The target is an RNA polymerase sigma-70 region 2 domain-containing protein from Micrococcales.

Target sequence: MSTDNEIIERSRESPGAFAEVFDRHARTVHRYAARRLDAGVADDVMSETFLVAFERRTAFDGSANALPWLLGIATNLIKKHAPLEARAWKGNFQC

Starting binder, a nanobody (both chains are numbered sequentially): QVQLQESGGGLVQAGGSLRLSCAASGNTFSLLLMGWYRQAPGKEREFVAAITRSGGTNYADSVKGRFTISRDNAKNTVYLQMNSLKPEDTAVYYCASGFGAYWGQGTQVTVSS

Structure prediction before any mutation:
Amino acid sequence: MSTDNEIIERSRESPGAFAEVFDRHARTVHRYAARRLDAGVADDVMSETFLVAFERRTAFDGSANALPWLLGIATNLIKKHAPLEARAWKGNFQC
Amino acid sequence: QVQLQESGGGLVQAGGSLRLSCAASGNTFSLLLMGWYRQAPGKEREFVAAITRSGGTNYADSVKGRFTISRDNAKNTVYLQMNSLKPEDTAVYYCASGFGAYWGQGTQVTVSS
Repeated sequence: MSTDNEIIERSRESPGAFAEVFDRHARTVHRYAARRLDAGVADDVMSETFLVAFERRTAFDGSANALPWLLGIATNLIKKHAPLEARAWKGNFQC
Repeated sequence: QVQLQESGGGLVQAGGSLRLSCAASGNTFSLLLMGWYRQAPGKEREFVAAITRSGGTNYADSVKGRFTISRDNAKNTVYLQMNSLKPEDTAVYYCASGFGAYWGQGTQVTVSS
């Protein structure tokens, strides 16, 4: 079983390899978004997370586990999709 | 279970255009991110384009500016508009969900010079 780093590196020359990153982590990313947003918006955040990750795959830091990186992307997208959470955006800057 | 059915492939001359369609059915989670891959004879399958349910898109560098992916969520159908076609675009094109977790049967696109 390849590490996420090995898969993402392979995806630079063979983009279809990225499917395994999606298959491994999509449900976790979706659940993460769904705890914070409406179901329809959570669907979008999950999908957008993987599109952003795919676009930026050449900048991935080489970690064996891509989940923290994916959740970082998802967190930023959640902030864009949560207008009722304006206070939460301010609170994030306090930490 | 996801079912994907491609259509619209065929023979077209270089510089021409072709529009592929993919009718999809299955669980909604697997259909949130849909796209196209292609496989030319003797080569590995390569990513072409993907689209989210809300319309966010991503393209392989080799097709940017020439191909456009779109979707009709009411029909669960994804489209690939291919313009300025080149012989190197000749391949079997596969509709896919989840970056290739599920595939259709494929549709042949042949671009003659």

Every structure and binding outcome described here is computed, not measured.

## Mutant 1: Asn58Leu

Asn58, in the binder's CDR2 loop, hydrogen-bonds to the target's Glu55. What is the expected affinity change for Asn58Leu?

Result: A large predicted increase, so this mutant becomes the running best. Leu58 gives up the hydrogen bond and rests against the target's Leu51 and Glu55, while the binder's Tyr37 gains contact with target Pro15. Covering a hydrophobic leucine is probably worth more than a polar bond that water could also supply.

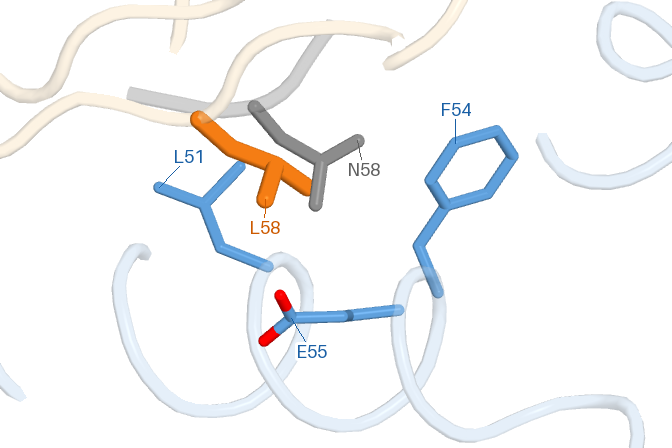
Asn58Leu beside target Leu51, Phe54 and Glu55, with the old side chain gray, the new one orange and target residues blue. Only one of the repeated predictions is pictured each time, with dashes for its possible hydrogen bonds; a bond that most other predictions lack is treated as absent in the text.

## Mutant 2: Phe99Tyr

The binder's Phe99, in CDR3, sits among the target's Phe18, Ala19, Phe22, Phe50, Leu51 and Phe54. True or false: compared with the running best, Phe99Tyr changes binding very little.

Result: False; predicted binding deteriorates sharply, and Phe99 stays. The mutant cannot be placed on the target with confidence, so its contacts are unknown. Tyrosine adds only a hydroxyl, but this nonpolar pocket probably offers it neither room nor a hydrogen-bond partner.

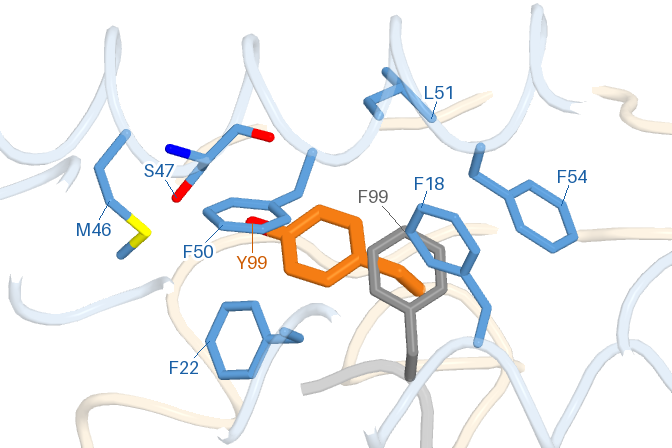
Phe99Tyr with target Phe18, Phe22, Phe50, Leu51 and Phe54.

## Mutant 3: Leu32Pro + Ser54Asn

The binder's Leu32, in CDR1, lies against target Asp43 and Met46. Its Ser54, in CDR2, hydrogen-bonds to target Asp44 through both backbone and side chain. Should Leu32Pro + Ser54Asn be avoided?

Result: Yes, predicted binding drops steeply, and both mutations are discarded. Pro32 only grazes target Asp43 and Ser47. Asn54 still touches target Asp44 but hydrogen-bonds to Glu48 instead. Lost cover over Met46, a loop constrained by proline or the altered hydrogen bonds could each contribute, and the pair cannot tell them apart.

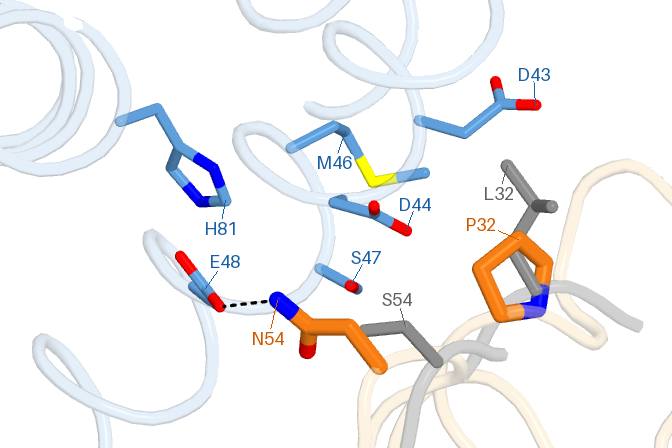
Leu32Pro + Ser54Asn near target Asp43, Asp44, Met46, Ser47 and Glu48.

## Mutant 4: Ser54Lys

Here the binder's Ser54, with its hydrogen bonds to target Asp44, changes alone. After Ser54Lys, how well does this binder bind?

Result: Probably less well than before, so serine stays. A positive charge might seem suited to this acidic patch, yet Lys54 finds no stable partner, and the binder's Leu33 loses contact with target Phe22 and Ser47. The long, flexible lysine apparently cannot replace serine's short-range hydrogen bonds.

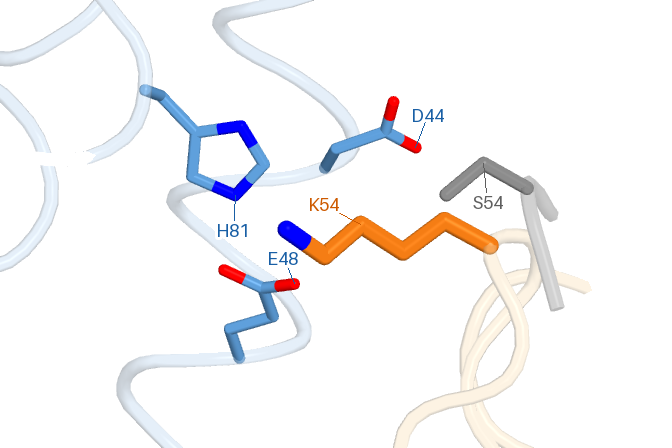
Ser54Lys near target Asp44, Glu48 and His81.

## Mutant 5: Phe29Leu + Ala101Lys

The binder's Phe29, in CDR1, rests on target Ala26, Arg27, His30 and Met46. Its Ala101, in CDR3, just brushes target Ala19 and Asp23. How is the thermodynamic favourability of binding affected by Phe29Leu + Ala101Lys?

Result: It is predicted to be about the same, and the running best is unchanged. Leu29 keeps the old contacts except Ala26, and Lys101 forms a salt bridge with target Asp23. Elsewhere, the binder's Ser54 loses its hydrogen bonds to target Asp44. Gains and losses may cancel, or each mutation may matter little.

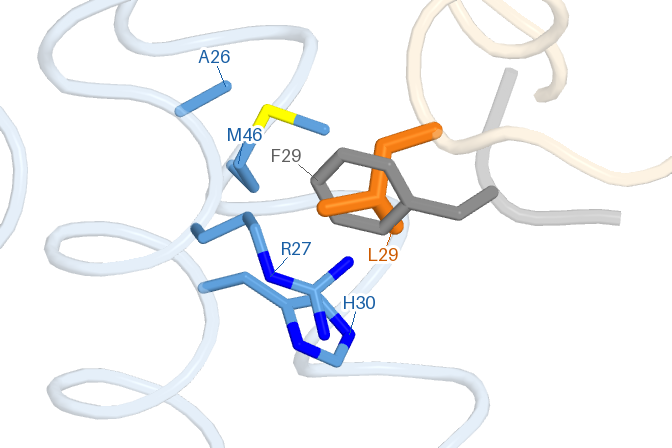
Phe29Leu with target Ala26, Arg27, His30 and Met46.

## Mutant 6: Phe99Trp

The binder's Phe99 occupies the pocket lined by target Phe18, Phe22, Phe50 and their neighbours. Would Phe99Trp likely compromise the binder's hold on the target?

Result: Yes, the predicted hold is much weaker, and the mutation is rejected. Trp99 touches target Phe18, Ala19, Phe22 and Phe54 but no longer Phe50 or Leu51. The double ring is probably too bulky to seat properly, so a larger side chain reaches less of the pocket.

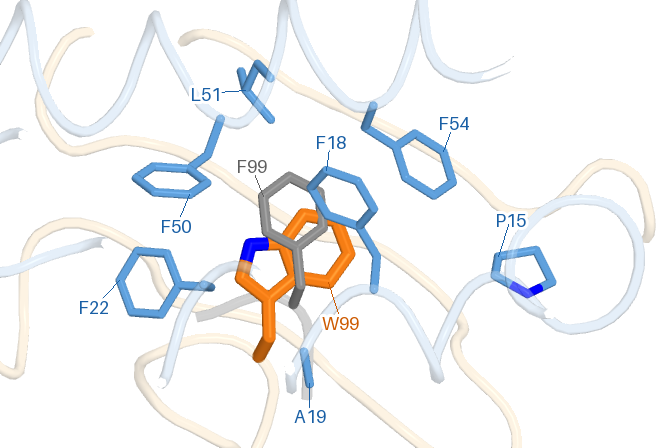
Phe99Trp among target Phe18, Ala19, Phe22, Phe50, Leu51 and Phe54.

## Mutant 7: Thr52Ser

In the running best, the binder's Thr52, in CDR2, leans on target Ser47. What is the expected affinity change for Thr52Ser?

Result: A large predicted decrease, so threonine stays. Ser52 still touches target Ser47, but its neighbours change partners. Binder Arg53 forms a salt bridge with target Asp44, and binder Ser54 switches its hydrogen bonding from target Asp44 to Glu48. Threonine's branched side chain may fill space and steady the loop in a way serine cannot.

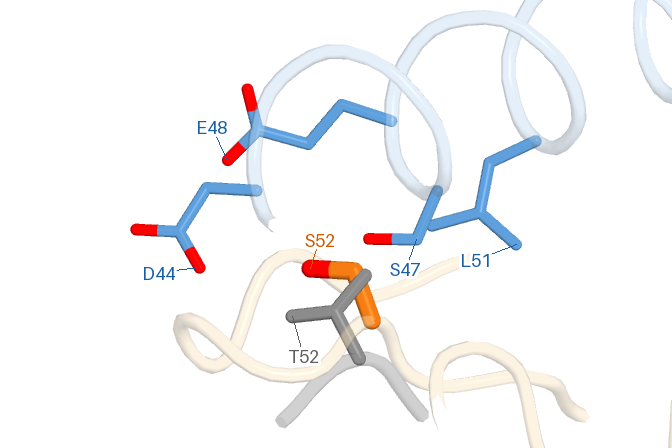
Thr52Ser near target Asp44, Ser47, Glu48 and Leu51.

## Mutant 8: Gly100Ile

The binder's Gly100, in CDR3, makes only glancing contact with target Ala19. True or false: compared with the running best, Gly100Ile changes binding very little.

Result: False; predicted binding deteriorates greatly, and glycine is kept. Ile100 reaches target Pro15 and Gly16, but binder Tyr37 loses target Pro15, and binder Phe99 loses target Ala19. The added side chain seems to displace existing contacts. The loop may also need glycine's backbone freedom.

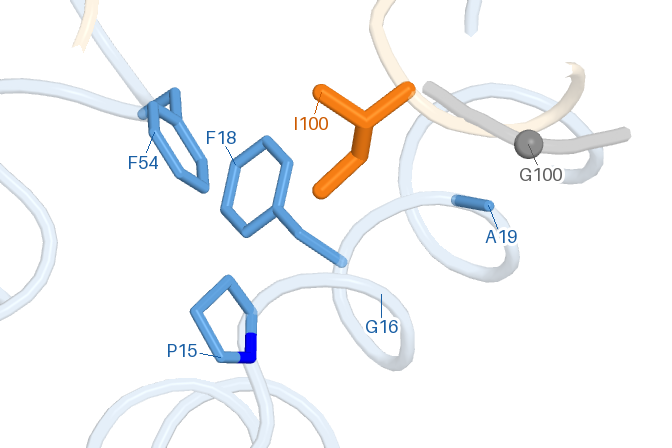
Gly100Ile near target Pro15, Gly16, Phe18 and Ala19.

## Mutant 9: Arg53Tyr

The binder's Arg53, in CDR2, lies at the fringe of the interface, scarcely touching target Asp44. Should Arg53Tyr be avoided?

Result: Yes, predicted binding drops, and arginine stays. Tyr53 is just as loosely engaged with Asp44, and binder Leu33 loses target Ser47. These small changes do not clearly explain the outcome, though removing a positive charge near an acidic surface may play a part.

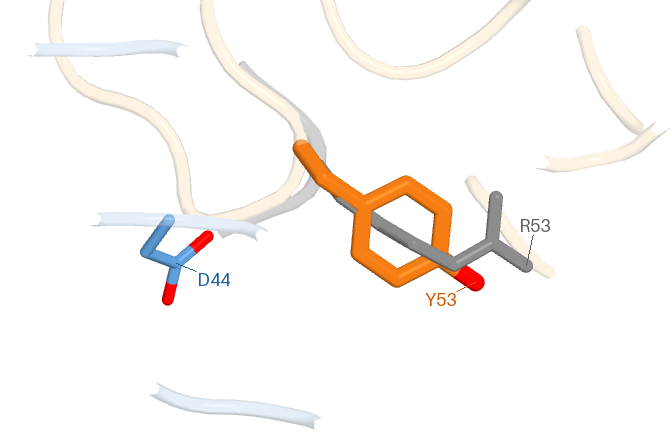
Arg53Tyr beside target Asp44.

## Mutant 10: Ser54Phe

The binder's Ser54 is still hydrogen-bonded to target Asp44. After Ser54Phe, how well does this binder bind?

Result: Probably less well than before, and the mutation is set aside. The new ring lies against Asp44 without hydrogen-bonding to it, and binder Thr52 picks up target Glu48. A nonpolar ring is probably poor company for a carboxylate. As with lysine, extra size does not make up for losing serine.

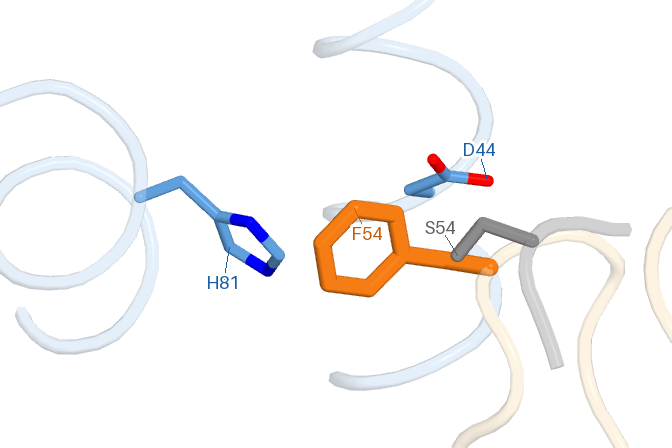
Ser54Phe near target Asp44 and His81.

## Mutant 11: Gly100Tyr

The binder's Gly100 sits next to Phe99 and grazes target Ala19. How is the thermodynamic favourability of binding affected by Gly100Tyr?

Result: It is predicted to go far down, so glycine stays. Tyr100 contacts target Phe18 and Phe54, but the whole binder shifts, and its Phe29 leaves target Ala26, Arg27 and His30. Together with the isoleucine mutant, this suggests that a bulky residue here gains contacts only by disturbing others.

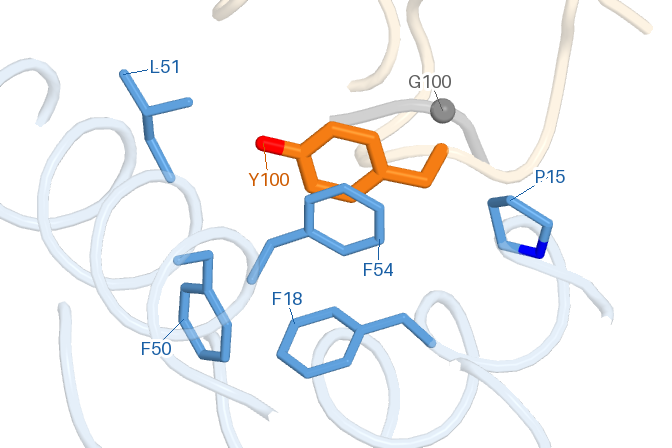
Gly100Tyr with target Pro15, Phe18 and Phe54, the old binder superimposed on the new pose.

## Mutant 12: Leu58Trp + Phe99Thr

The binder's Leu58 covers target Leu51 and Glu55, while its Phe99 fills the aromatic pocket. Would Leu58Trp + Phe99Thr likely compromise the binder's hold on the target?

Result: Yes, the predicted hold weakens severely, and neither mutation is kept. Trp58 retains only target Leu51, and Thr99 merely skims target Gly16, Phe18, Ala19 and Phe22. A small polar residue leaving the pocket unfilled is a plausible cause, but the tryptophan's share is unknown.

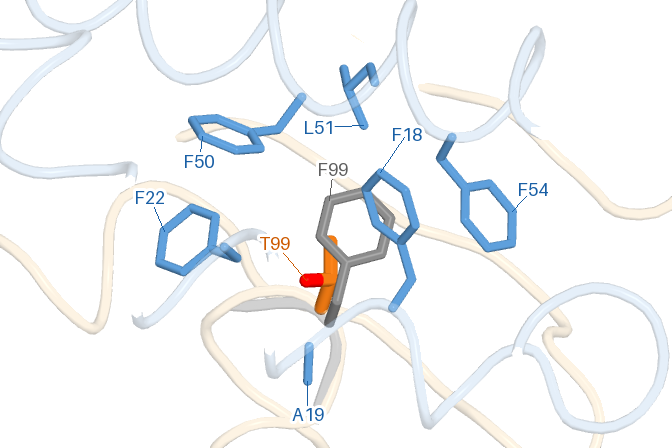
Phe99Thr with target Phe18, Ala19, Phe22, Phe50, Leu51 and Phe54.

## Mutant 13: Leu32Phe

The binder's Leu32 rests against target Asp43 and Met46. What is the expected affinity change for Leu32Phe?

Result: A predicted decrease, so leucine stays. Phe32 touches the same target residues, but binder Leu33 trades target Phe22 for Phe50, and binder Ser54 loses its hydrogen bonds to target Asp44. The rigid ring probably fits less well than leucine and nudges its neighbours out of place.

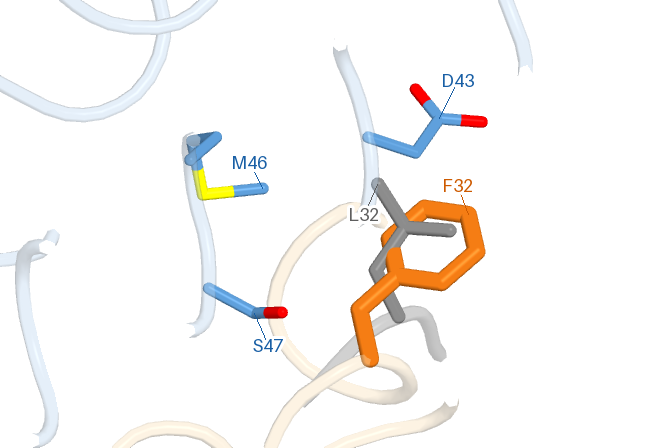
Leu32Phe with target Asp43, Met46 and Ser47.

## Mutant 14: Phe29Glu

The binder's Phe29 lies across target Ala26, Arg27, His30 and Met46. True or false: compared with the running best, Phe29Glu changes binding very little.

Result: False; predicted binding falls sharply, and phenylalanine is kept. Despite the nearby target Arg27, Glu29 makes no lasting contact, and the binder's Leu32 and Leu33 lose packing too. Since leucine held most of these contacts, the site appears to want a hydrophobic surface more than a complementary charge.

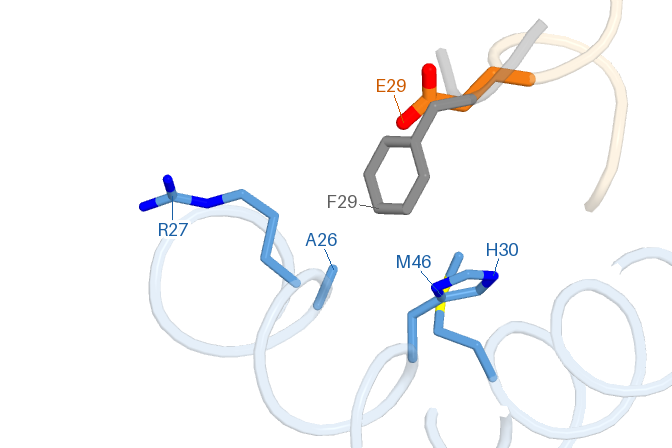
Phe29Glu near target Ala26, Arg27, His30 and Met46.

## Mutant 15: Thr52Ile + Phe99Leu

The binder's Thr52 touches target Ser47, and its Phe99 contacts target Phe18, Ala19, Phe22, Phe50, Leu51 and Phe54. Should Thr52Ile + Phe99Leu be avoided?

Result: No, the pair boosts predicted binding and becomes the running best. Ile52 spreads over target Asp44, Ser47, Glu48 and Leu51, while Leu99 keeps target Phe18, Phe50 and Phe54. Isoleucine preserves threonine's branching and adds nonpolar surface, and leucine probably suits the pocket by being hydrophobic without excess bulk. Neither is tested alone, so the credit belongs to the pair.

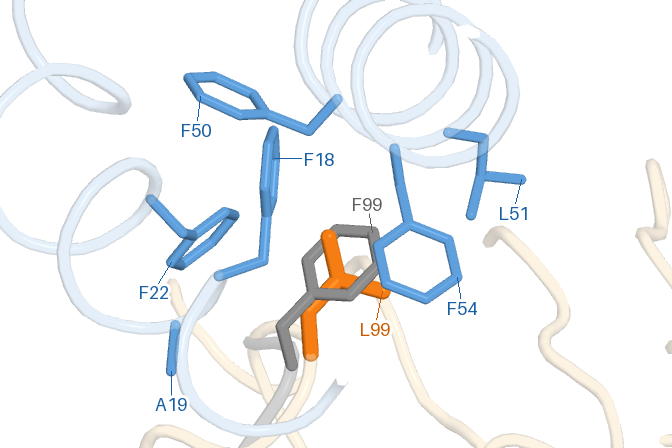
Phe99Leu among target Phe18, Phe22, Phe50, Leu51 and Phe54.

## Mutant 16: Ser30Tyr

The binder's Ser30, in CDR1, has no persistent contact with the target. After Ser30Tyr, how well does this binder bind?

Result: Probably better than before, and the mutation is carried forward. Tyr30 lies against target Phe22 and hydrogen-bonds to target Asp23, and binder Phe29 now reaches Phe22 as well. Tyrosine probably suits this boundary between nonpolar and charged surface because its ring and hydroxyl each find a partner.

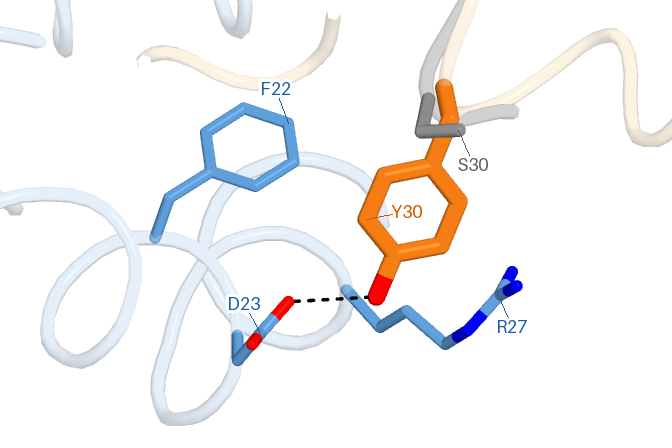
Ser30Tyr with target Phe22, Asp23 and Arg27.

## What the predictions favor

The best design overall carries Ser30Tyr + Thr52Ile + Asn58Leu + Phe99Leu. Its interface is modelled with confidence, and it is predicted to bind far better than the starting binder.

Final sequence: QVQLQESGGGLVQAGGSLRLSCAASGNTFYLLLMGWYRQAPGKEREFVAAIIRSGGTLYADSVKGRFTISRDNAKNTVYLQMNSLKPEDTAVYYCASGLGAYWGQGTQVTVSS

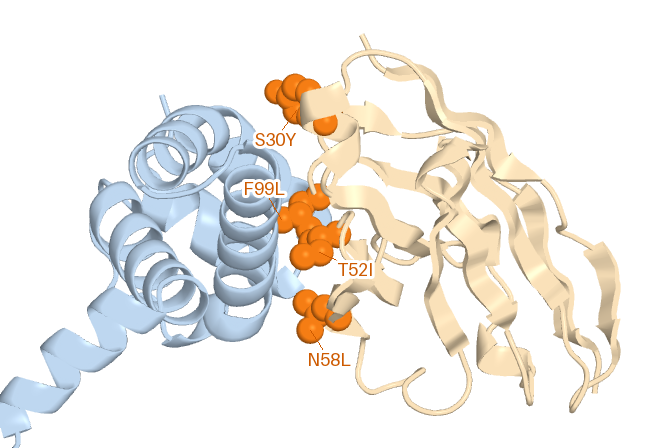
The final complex, with the target pale blue, the binder pale orange and the side chains that differ from the start as orange spheres.

The predictions favor close-fitting hydrophobic side chains on the target's helical face. Binder position 99 takes phenylalanine, or leucine alongside Ile52, against target Phe18 and Phe50. Binder Leu33, Ile52 and Leu58 gather around target Leu51, while binder Phe29 and Leu32 cover target Met46. The binder's framework adds Tyr37, Phe47 and Trp103, against target Pro15, Phe54 and Gly16 respectively.

At the acidic edges, the models favor the binder's Tyr30 bonded to target Asp23, its small Ser54 bonded to target Asp44, and arginine over tyrosine at position 53.

In the binder, the predictions argue against polar or oversized residues at 99, bulk in place of Gly100 or Ser54, a ring at 32, a shorter side chain at 52 and a negative charge at 29. A nearby opposite charge is not enough to justify a mutation, and new contacts seem to help most when they leave the surrounding fit intact.